The surface covered by this nanobody was a stretch of β-strands and adjoining loops, mixing aromatic and charged side chains, on a DUF6314 domain-containing protein from Aliiroseovarius.

Target sequence: MRLADFLGEWQIEREVAEETGAVHRLSGAAVFSAEPGGLLYREEGQLVTENGASFAASRVYHWCGLGDGRVKVLFADGRDFHMIDLTVAQPEDLHWCDPDQYRVSFDFSLWPTWQSVWNVSGPRKGYRMVTRYRR

Starting binder: EVQLQASGGGLVQAGGSLRLSCAASRSILNAIIMGWYRQAPGKQRELVASITSGGTLNYPDSVKGRFAISRDNAENTVYLQMNSLKPEDTAVYYCNTRNHLQEQFWGQGTQVTVSS

Folding the sequences together gives this model.
């Protein structure tokens, strides 16, 4: 995969499964747009909790190409978040936010459909978040 | 049924009080910052109160001393106590959370109307 392959709009479906058994679902869109050094990732959608509560959800990241097929993902404020190795079909990374562990994996093997999986664990939280992308 | 959105709005006379609440699941409310925003017709949405996971509070001058944010982690709820309400406080009020992945979540909003 190359960073430019992500450019444009993607439909997303997300499932968040908490270790308590609660399940929440989001549907929406993610848009990659060009910016100096890479792509701006902007996501918007509606999250519906298991009890039917509805929340407008959003997130913004910078996907910065490193020139060697790796992408550095930054939070909107520029702090380091995680890495993606676009030279492999199923890259993984780990983001520490003490005392919690945030582990991410991607699967590009069925391009142009792809997914991300976050496994989050800590003393007071645990959930798995699967996002599927299509266009 | 649904208990995970902003509630407690309504019509109140100037000088009155209201208490807004917003409840959600642990994954939504286990956040680094939670806040209340408002949007009046024809205006941009503005912050009216925020609280960090460490307990740091922030209020704009327009509501400082009149509004108080608090959270109850056991109930997964954040509150906004609004006192000494003025007609200019009339707006739709939204709760917002931001987690460690920098995901933001917005409640559906609740109307607050302050009559003179």
């Amino acid at each position: 995969m190359r960073l430019a392959d992500f450019l444009g709009e993607w439909q997303i479906e997300r499932e968040v499964a908490e270790e308590t058994g609660a399940v929440h679902r989001l549907s929406g869109a993610a848009v990659f747009s060009a910016e100096p050094g890479g792509l701006l990732y902007r996501e918007e959608g509606q999250l519906v909790t298991e009890n039917g509560a509805s929340f407008a959800a959003s997130r913004v990241y910078h996907w910065c190409g490193l020139g060697d097929g790796r992408v550095k993902v930054l939070f909107a404020d520029g702090r380091d978040f995680h890495m993606i190795d676009l030279t492999v079909a199923q890259p993984e990374d780990l983001h520490w936010c003490d005392p919690d562990q945030y582990r991410v994996s991607f699967d590009f093997s069925l391009w142009p459909t792809w997914q991300s999986v976050w496994n989050v664990s800590g003393p007071r939280k645990g959930y798995r978040m699967v996002t599927r992308y299509r266009r | 049924e649904v208990q995970l959105q902003a509630s407690g709005g309504g019509l109140v006379q100037a000088g009155g009080s209201l208490r807004l609440s917003c409840a959600a699941s642990r994954s939504i409310l286990n956040a680094i910052i939670m806040g209340w925003y408002r949007q009046a017709p024809g205006k941009q949405r503005e912050l009216v109160a925020s609280i960090t996971s460490g307990g740091t509070l922030n209020y704009p001058d327009s509501v400082k001393g009149r509004f108080a944010i608090s959270r109850d982690n056991a109930e997964n709820t954040v509150y906004l106590q609004m006192n000494s309400l003025k007609p200019e406080d009339t707006a739709v009020y939204y709760c917002n959370t931001r987690n460690h992945l920098q995901e933001q979540f917005w409640g559906q909003g609740t109307q607050v109307t302050v009559s003179s």

The binder's CDR3 lay along a target strand, with backbone hydrogen bonds joining binder Q104 and framework W106 to target S58 and A56. All structures and binding outcomes were computed, not measured. Numbering is sequential along each chain, without an antibody scheme. Every replacement was made in the binder, and "the parent" means the best design so far.

## Variant 1: F105M

F105M in CDR3 brought a large predicted loss in complex formation. The parent's phenylalanine rested against target L47 and A57, whereas the methionine variant could not be placed reliably. A flexible chain may have suited this hydrophobic patch less well.

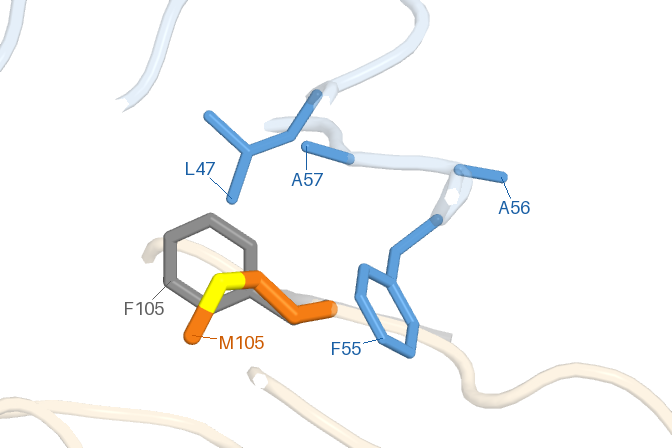
F105M beside target L47, F55, A56 and A57, with the old side chain gray, the new one orange and target residues blue. Throughout, dashed lines are the polar contacts of just the one model drawn; only those that persist from model to model count as bonds in the text.

## Variant 2: F105I

F105I strongly disfavored binding in the model. Isoleucine offered a branched hydrocarbon to target L47 and A57, yet no dependable complex emerged. Hydrophobicity alone was apparently insufficient in this parent.

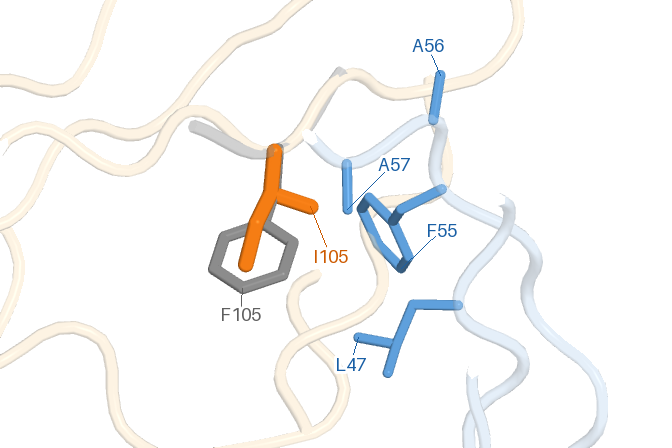
F105I, overlaid on the parent's pose, with target L47, F55, A56 and A57.

## Variant 3: E103I

E103I in CDR3 improved predicted binding, and this variant became the parent. Glutamate had formed a salt bridge with target R14 but also sat near the negative target E43. Isoleucine kept the packing against target R59 and M129, so relief from repulsion plausibly outweighed the lost bridge. Binder L101 also gained contact with target Y127, and binder W106 a hydrogen bond to target S58.

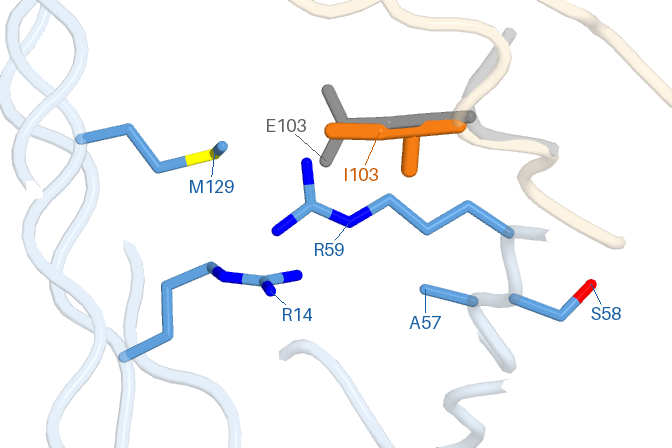
E103I among target R14, R59 and M129.

## Variant 4: I28N

Compared with the parent, I28N in CDR1 was predicted to reduce affinity. Isoleucine had made no consistent target contact, and asparagine only grazed target F55, while binder V2 lost its packing on that ring. The effect may have been indirect, since the local contacts explained little.

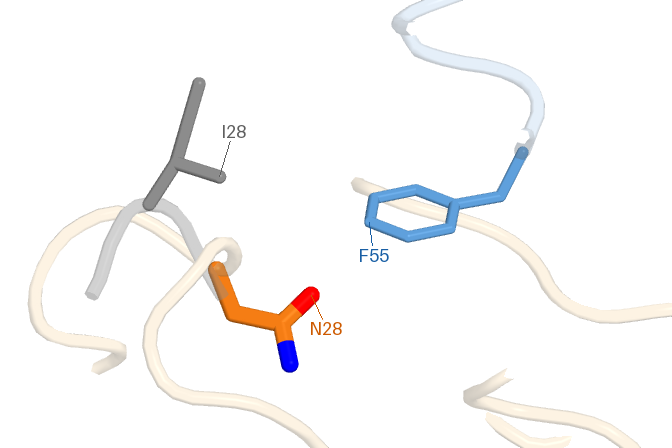
I28N near target F55, with the parent overlaid on the new pose.

## Variant 5: I103E, Q104L, F105M

With I103E, Q104L and F105M together, modelled binding dropped sharply. In the parent, this CDR3 segment touched target R59, M129, L47 and A57 and paired with the backbone of target S58. The variant had no trustworthy placement. Glutamate 103 and methionine 105 had each fared worse before, so Q104L could not be judged.

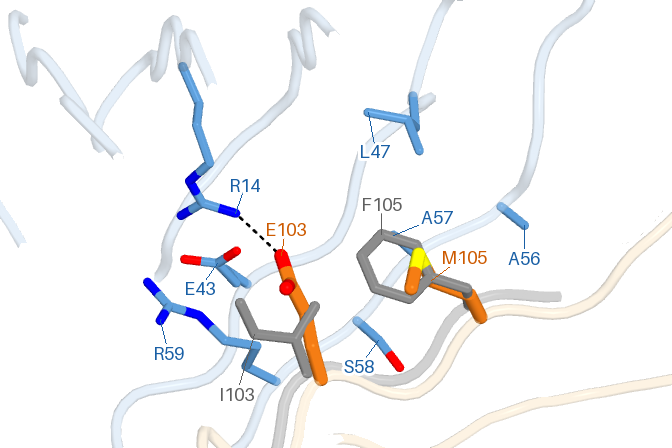
I103E and F105M with target R14, E43, L47, A57 and R59.

## Variant 6: H100R, L101F, F105Y

The computed consequence of H100R, L101F and F105Y in CDR3 was a large loss in binding. Binder H100 had contacted target C97 and Y102, while binder L101 nestled among target F81, Y102, W118 and Y127. A bulkier ring there, or a hydroxyl beside target L47, may have fitted poorly, but no reliable arrangement was found and no replacement could be singled out.

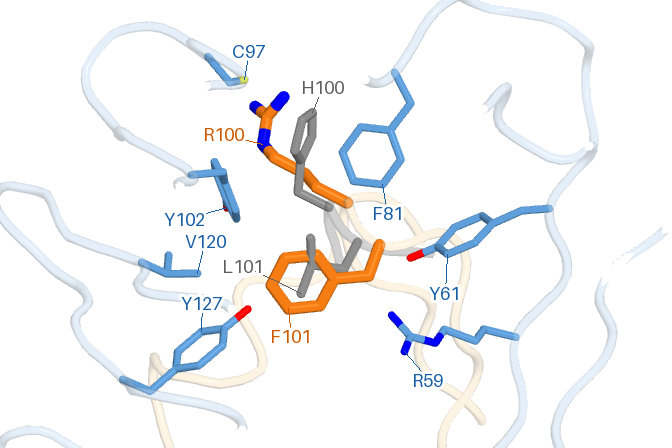
L101F and H100R, overlaid on the parent's pose, with target Y61, F81, C97, Y102 and Y127.

## Variant 7: I103D

I103D disfavored predicted binding. Aspartate formed a salt bridge with target R59, but gave up isoleucine's packing on target R59 and M129 and returned a negative charge to the vicinity of target E43. The bridge seemingly did not cover those costs.

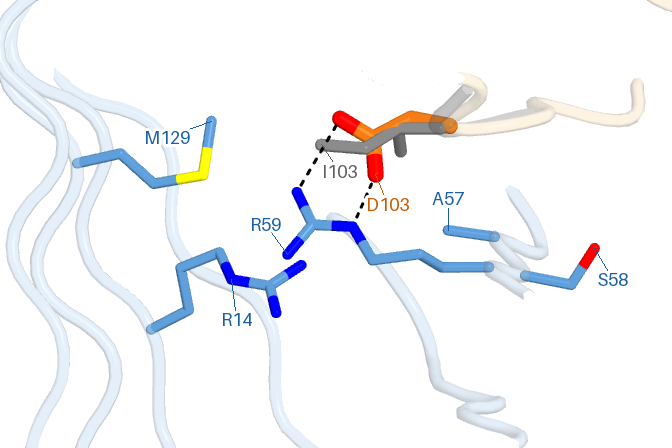
I103D beside target R14, R59 and M129.

## Variant 8: Q102V

Q102V in CDR3 greatly weakened modelled binding. Glutamine had lain against target F75, and with valine the binder's position became uncertain. A short, β-branched side chain may have lacked the reach for this target loop.

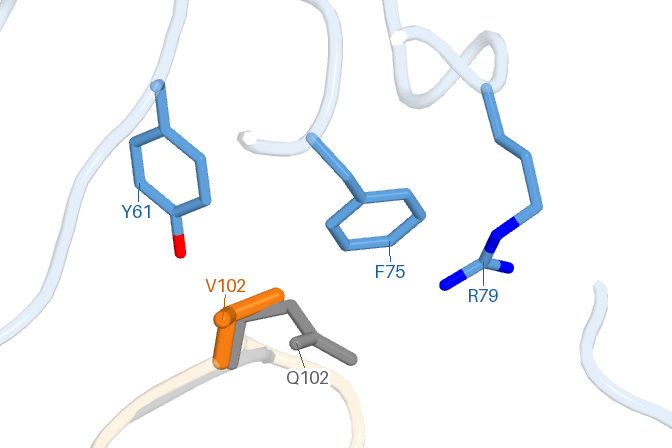
Q102V with target Y61, F75 and R79.

## Variant 9: S27N, N99H, L101M

S27N in CDR1, with N99H and L101M in CDR3, was predicted to reduce affinity steeply. Asparagine 27 hydrogen-bonded to target E18, where the parent's serine had no stable contact. Histidine 99 lost a glancing touch on target Y127, while methionine 101 retained leucine's partners and added target M129. Elsewhere, binder V2 and I103 lost their packing on target F55 and R59, respectively. New contacts thus did not guarantee a better design, though the responsible replacement remained unclear.

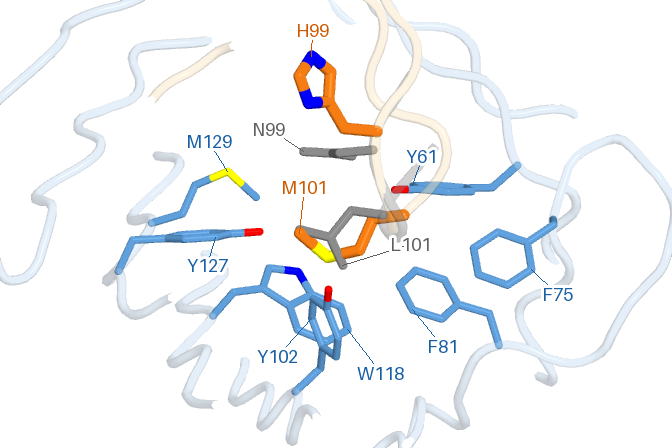
L101M and N99H among target F81, Y102, W118, Y127 and M129.

## Variant 10: Q102E

With Q102E, binding rose in the model, and the replacement joined E103I in the parent. Glutamate preserved glutamine's contact with target F75 and added a salt bridge to target R79. The gain probably came from keeping the same reach while supplying a complementary charge.

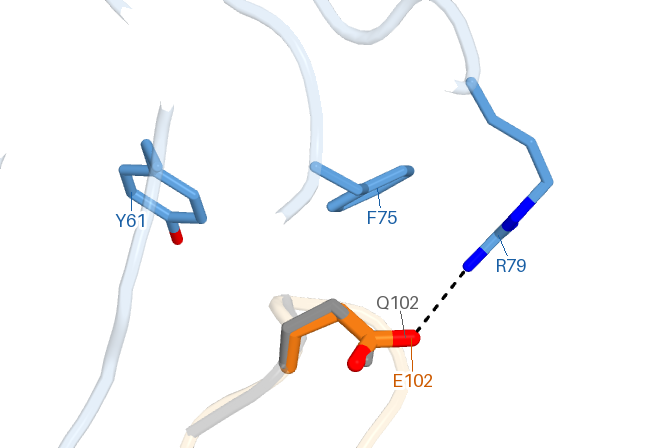
Q102E beside target Y61, F75 and R79.

## Variant 11: H100K

H100K made essentially no difference to predicted complex formation and was not retained. Like histidine, lysine leaned on target C97 and Y102. It added a salt bridge to target D100, and binder F105 gained contact with target F55, without evident benefit. Salt bridges often barely repay the cost of shedding water.

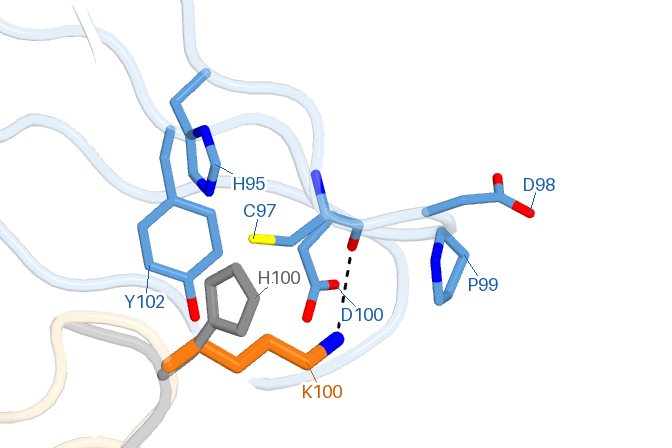
H100K with target H95, C97, D100 and Y102.

## Variant 12: H100R

H100R had a roughly neutral influence on modelled binding, leaving the parent unchanged. Arginine maintained the packing on target C97 and Y102, which seemed to matter more than its proximity to the positive target K125.

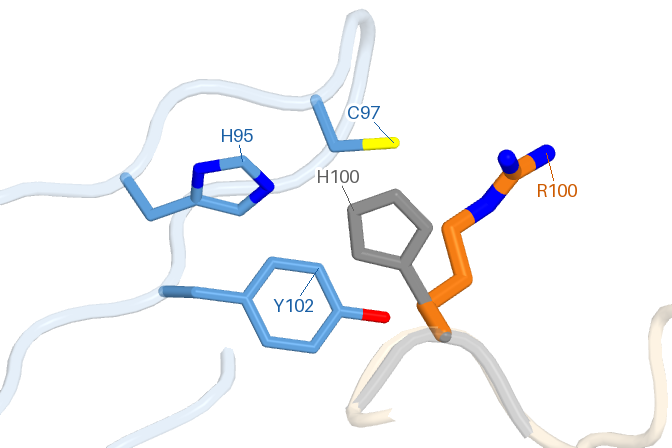
H100R beside target H95, C97 and Y102.

## Variant 13: H100D

H100D weakened predicted binding. Aspartate gained a salt bridge to target K125 and a hydrogen bond to target Y102, but lost contact with target C97 and approached the negative target D100. Binder L29 also lost its packing on target V16. Reduced packing and repulsion likely outweighed the new polar bonds.

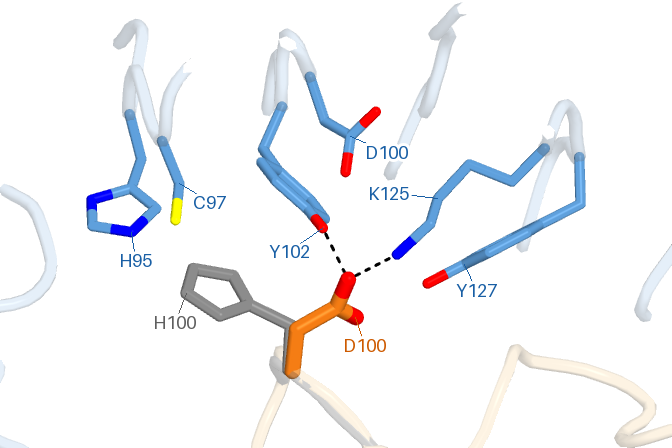
H100D among target C97, D100, Y102 and K125.

## Variant 14: I103V

Relative to the parent, I103V was predicted to reduce affinity greatly. Valine, one carbon smaller, still touched target R59 but no longer reached target M129. Aspartate had also lost that contact, suggesting that reach mattered here, although this hardly explained the size of the drop.

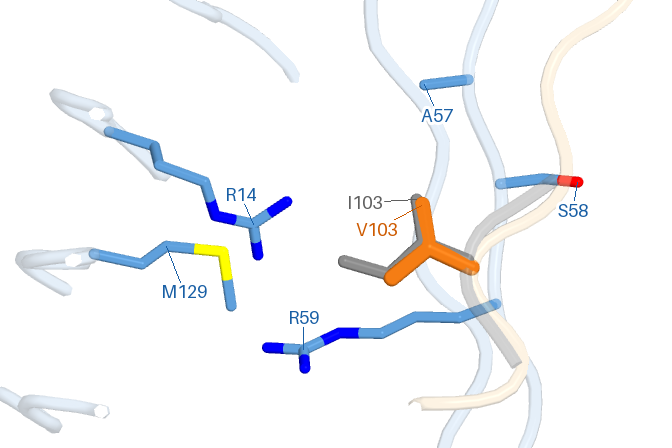
I103V with target R14, R59 and M129.

## Variant 15: N30Y, H100K, F105V

When N30Y, H100K and F105V were combined, computed binding rose, and all were kept. In CDR1, asparagine 30 had touched target K125; tyrosine kept that contact, reached target Y127 and E18, and hydrogen-bonded to the latter. Lysine 100 still met target C97 and Y102, though near the positive target R79. Valine 105 retained target L47 and exchanged target A57 for F55.

Elsewhere, binder L101 gained target M129. Binder E102 lost its bridge to target R79 but gained contact with target Y61 and a hydrogen bond to the backbone of target A76. H100K alone had been neutral, and the other replacements were never isolated, so credit belonged to the combination. The contacts did not explain why valine was tolerated at 105 when isoleucine had not been.

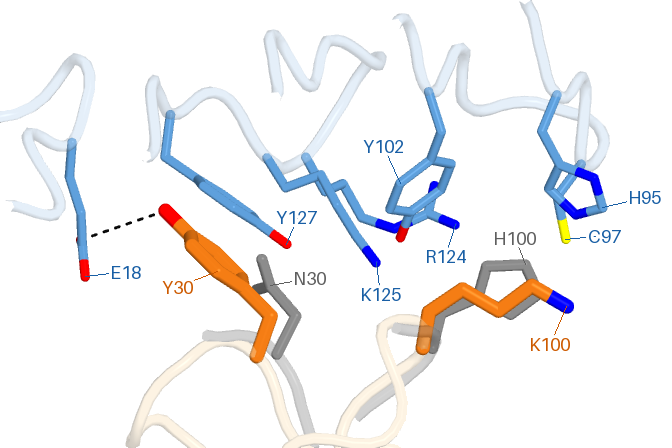
H100K and N30Y with target E18, C97, Y102, K125 and Y127.

## What the predictions favored

The best design was variant 15, carrying N30Y, H100K, Q102E, E103I and F105V. Its complex was modelled with confidence, and its predicted binding far surpassed that of the starting binder.

Final sequence: EVQLQASGGGLVQAGGSLRLSCAASRSILYAIIMGWYRQAPGKQRELVASITSGGTLNYPDSVKGRFAISRDNAENTVYLQMNSLKPEDTAVYYCNTRNKLEIQVWGQGTQVTVSS

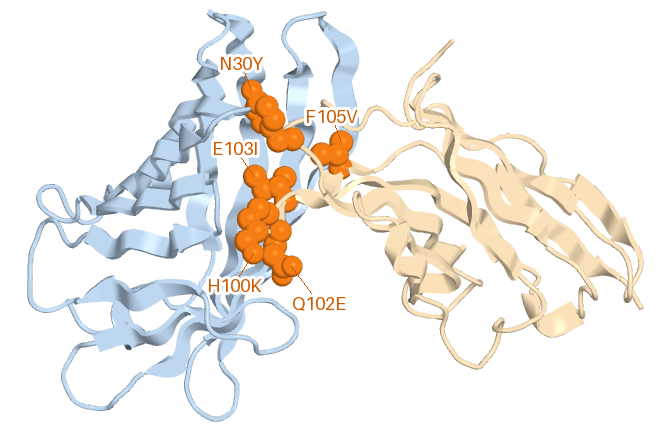
The whole final complex, with the target pale blue, the binder pale orange and side chains that differ from the start as orange spheres.

The predictions favored a binder whose backbone at 104 and 106 paired with target S58 and A56, with leucine 101 seated in the target's aromatic cluster. Binder position 103 did best with a nonpolar side chain long enough to reach target M129, and 102 with glutamate against target F75. Binder position 100 accepted histidine, lysine or arginine, all of which lay against target C97 and Y102. Tyrosine 30 and valine 105 were supported only in combination.

The binder changes to avoid were acidic residues at 100 or 103, valine at 102 or 103, asparagine at 28, and methionine or isoleucine as lone replacements at 105. On this surface, preserving packing was generally a better guide to predicted affinity than adding salt bridges.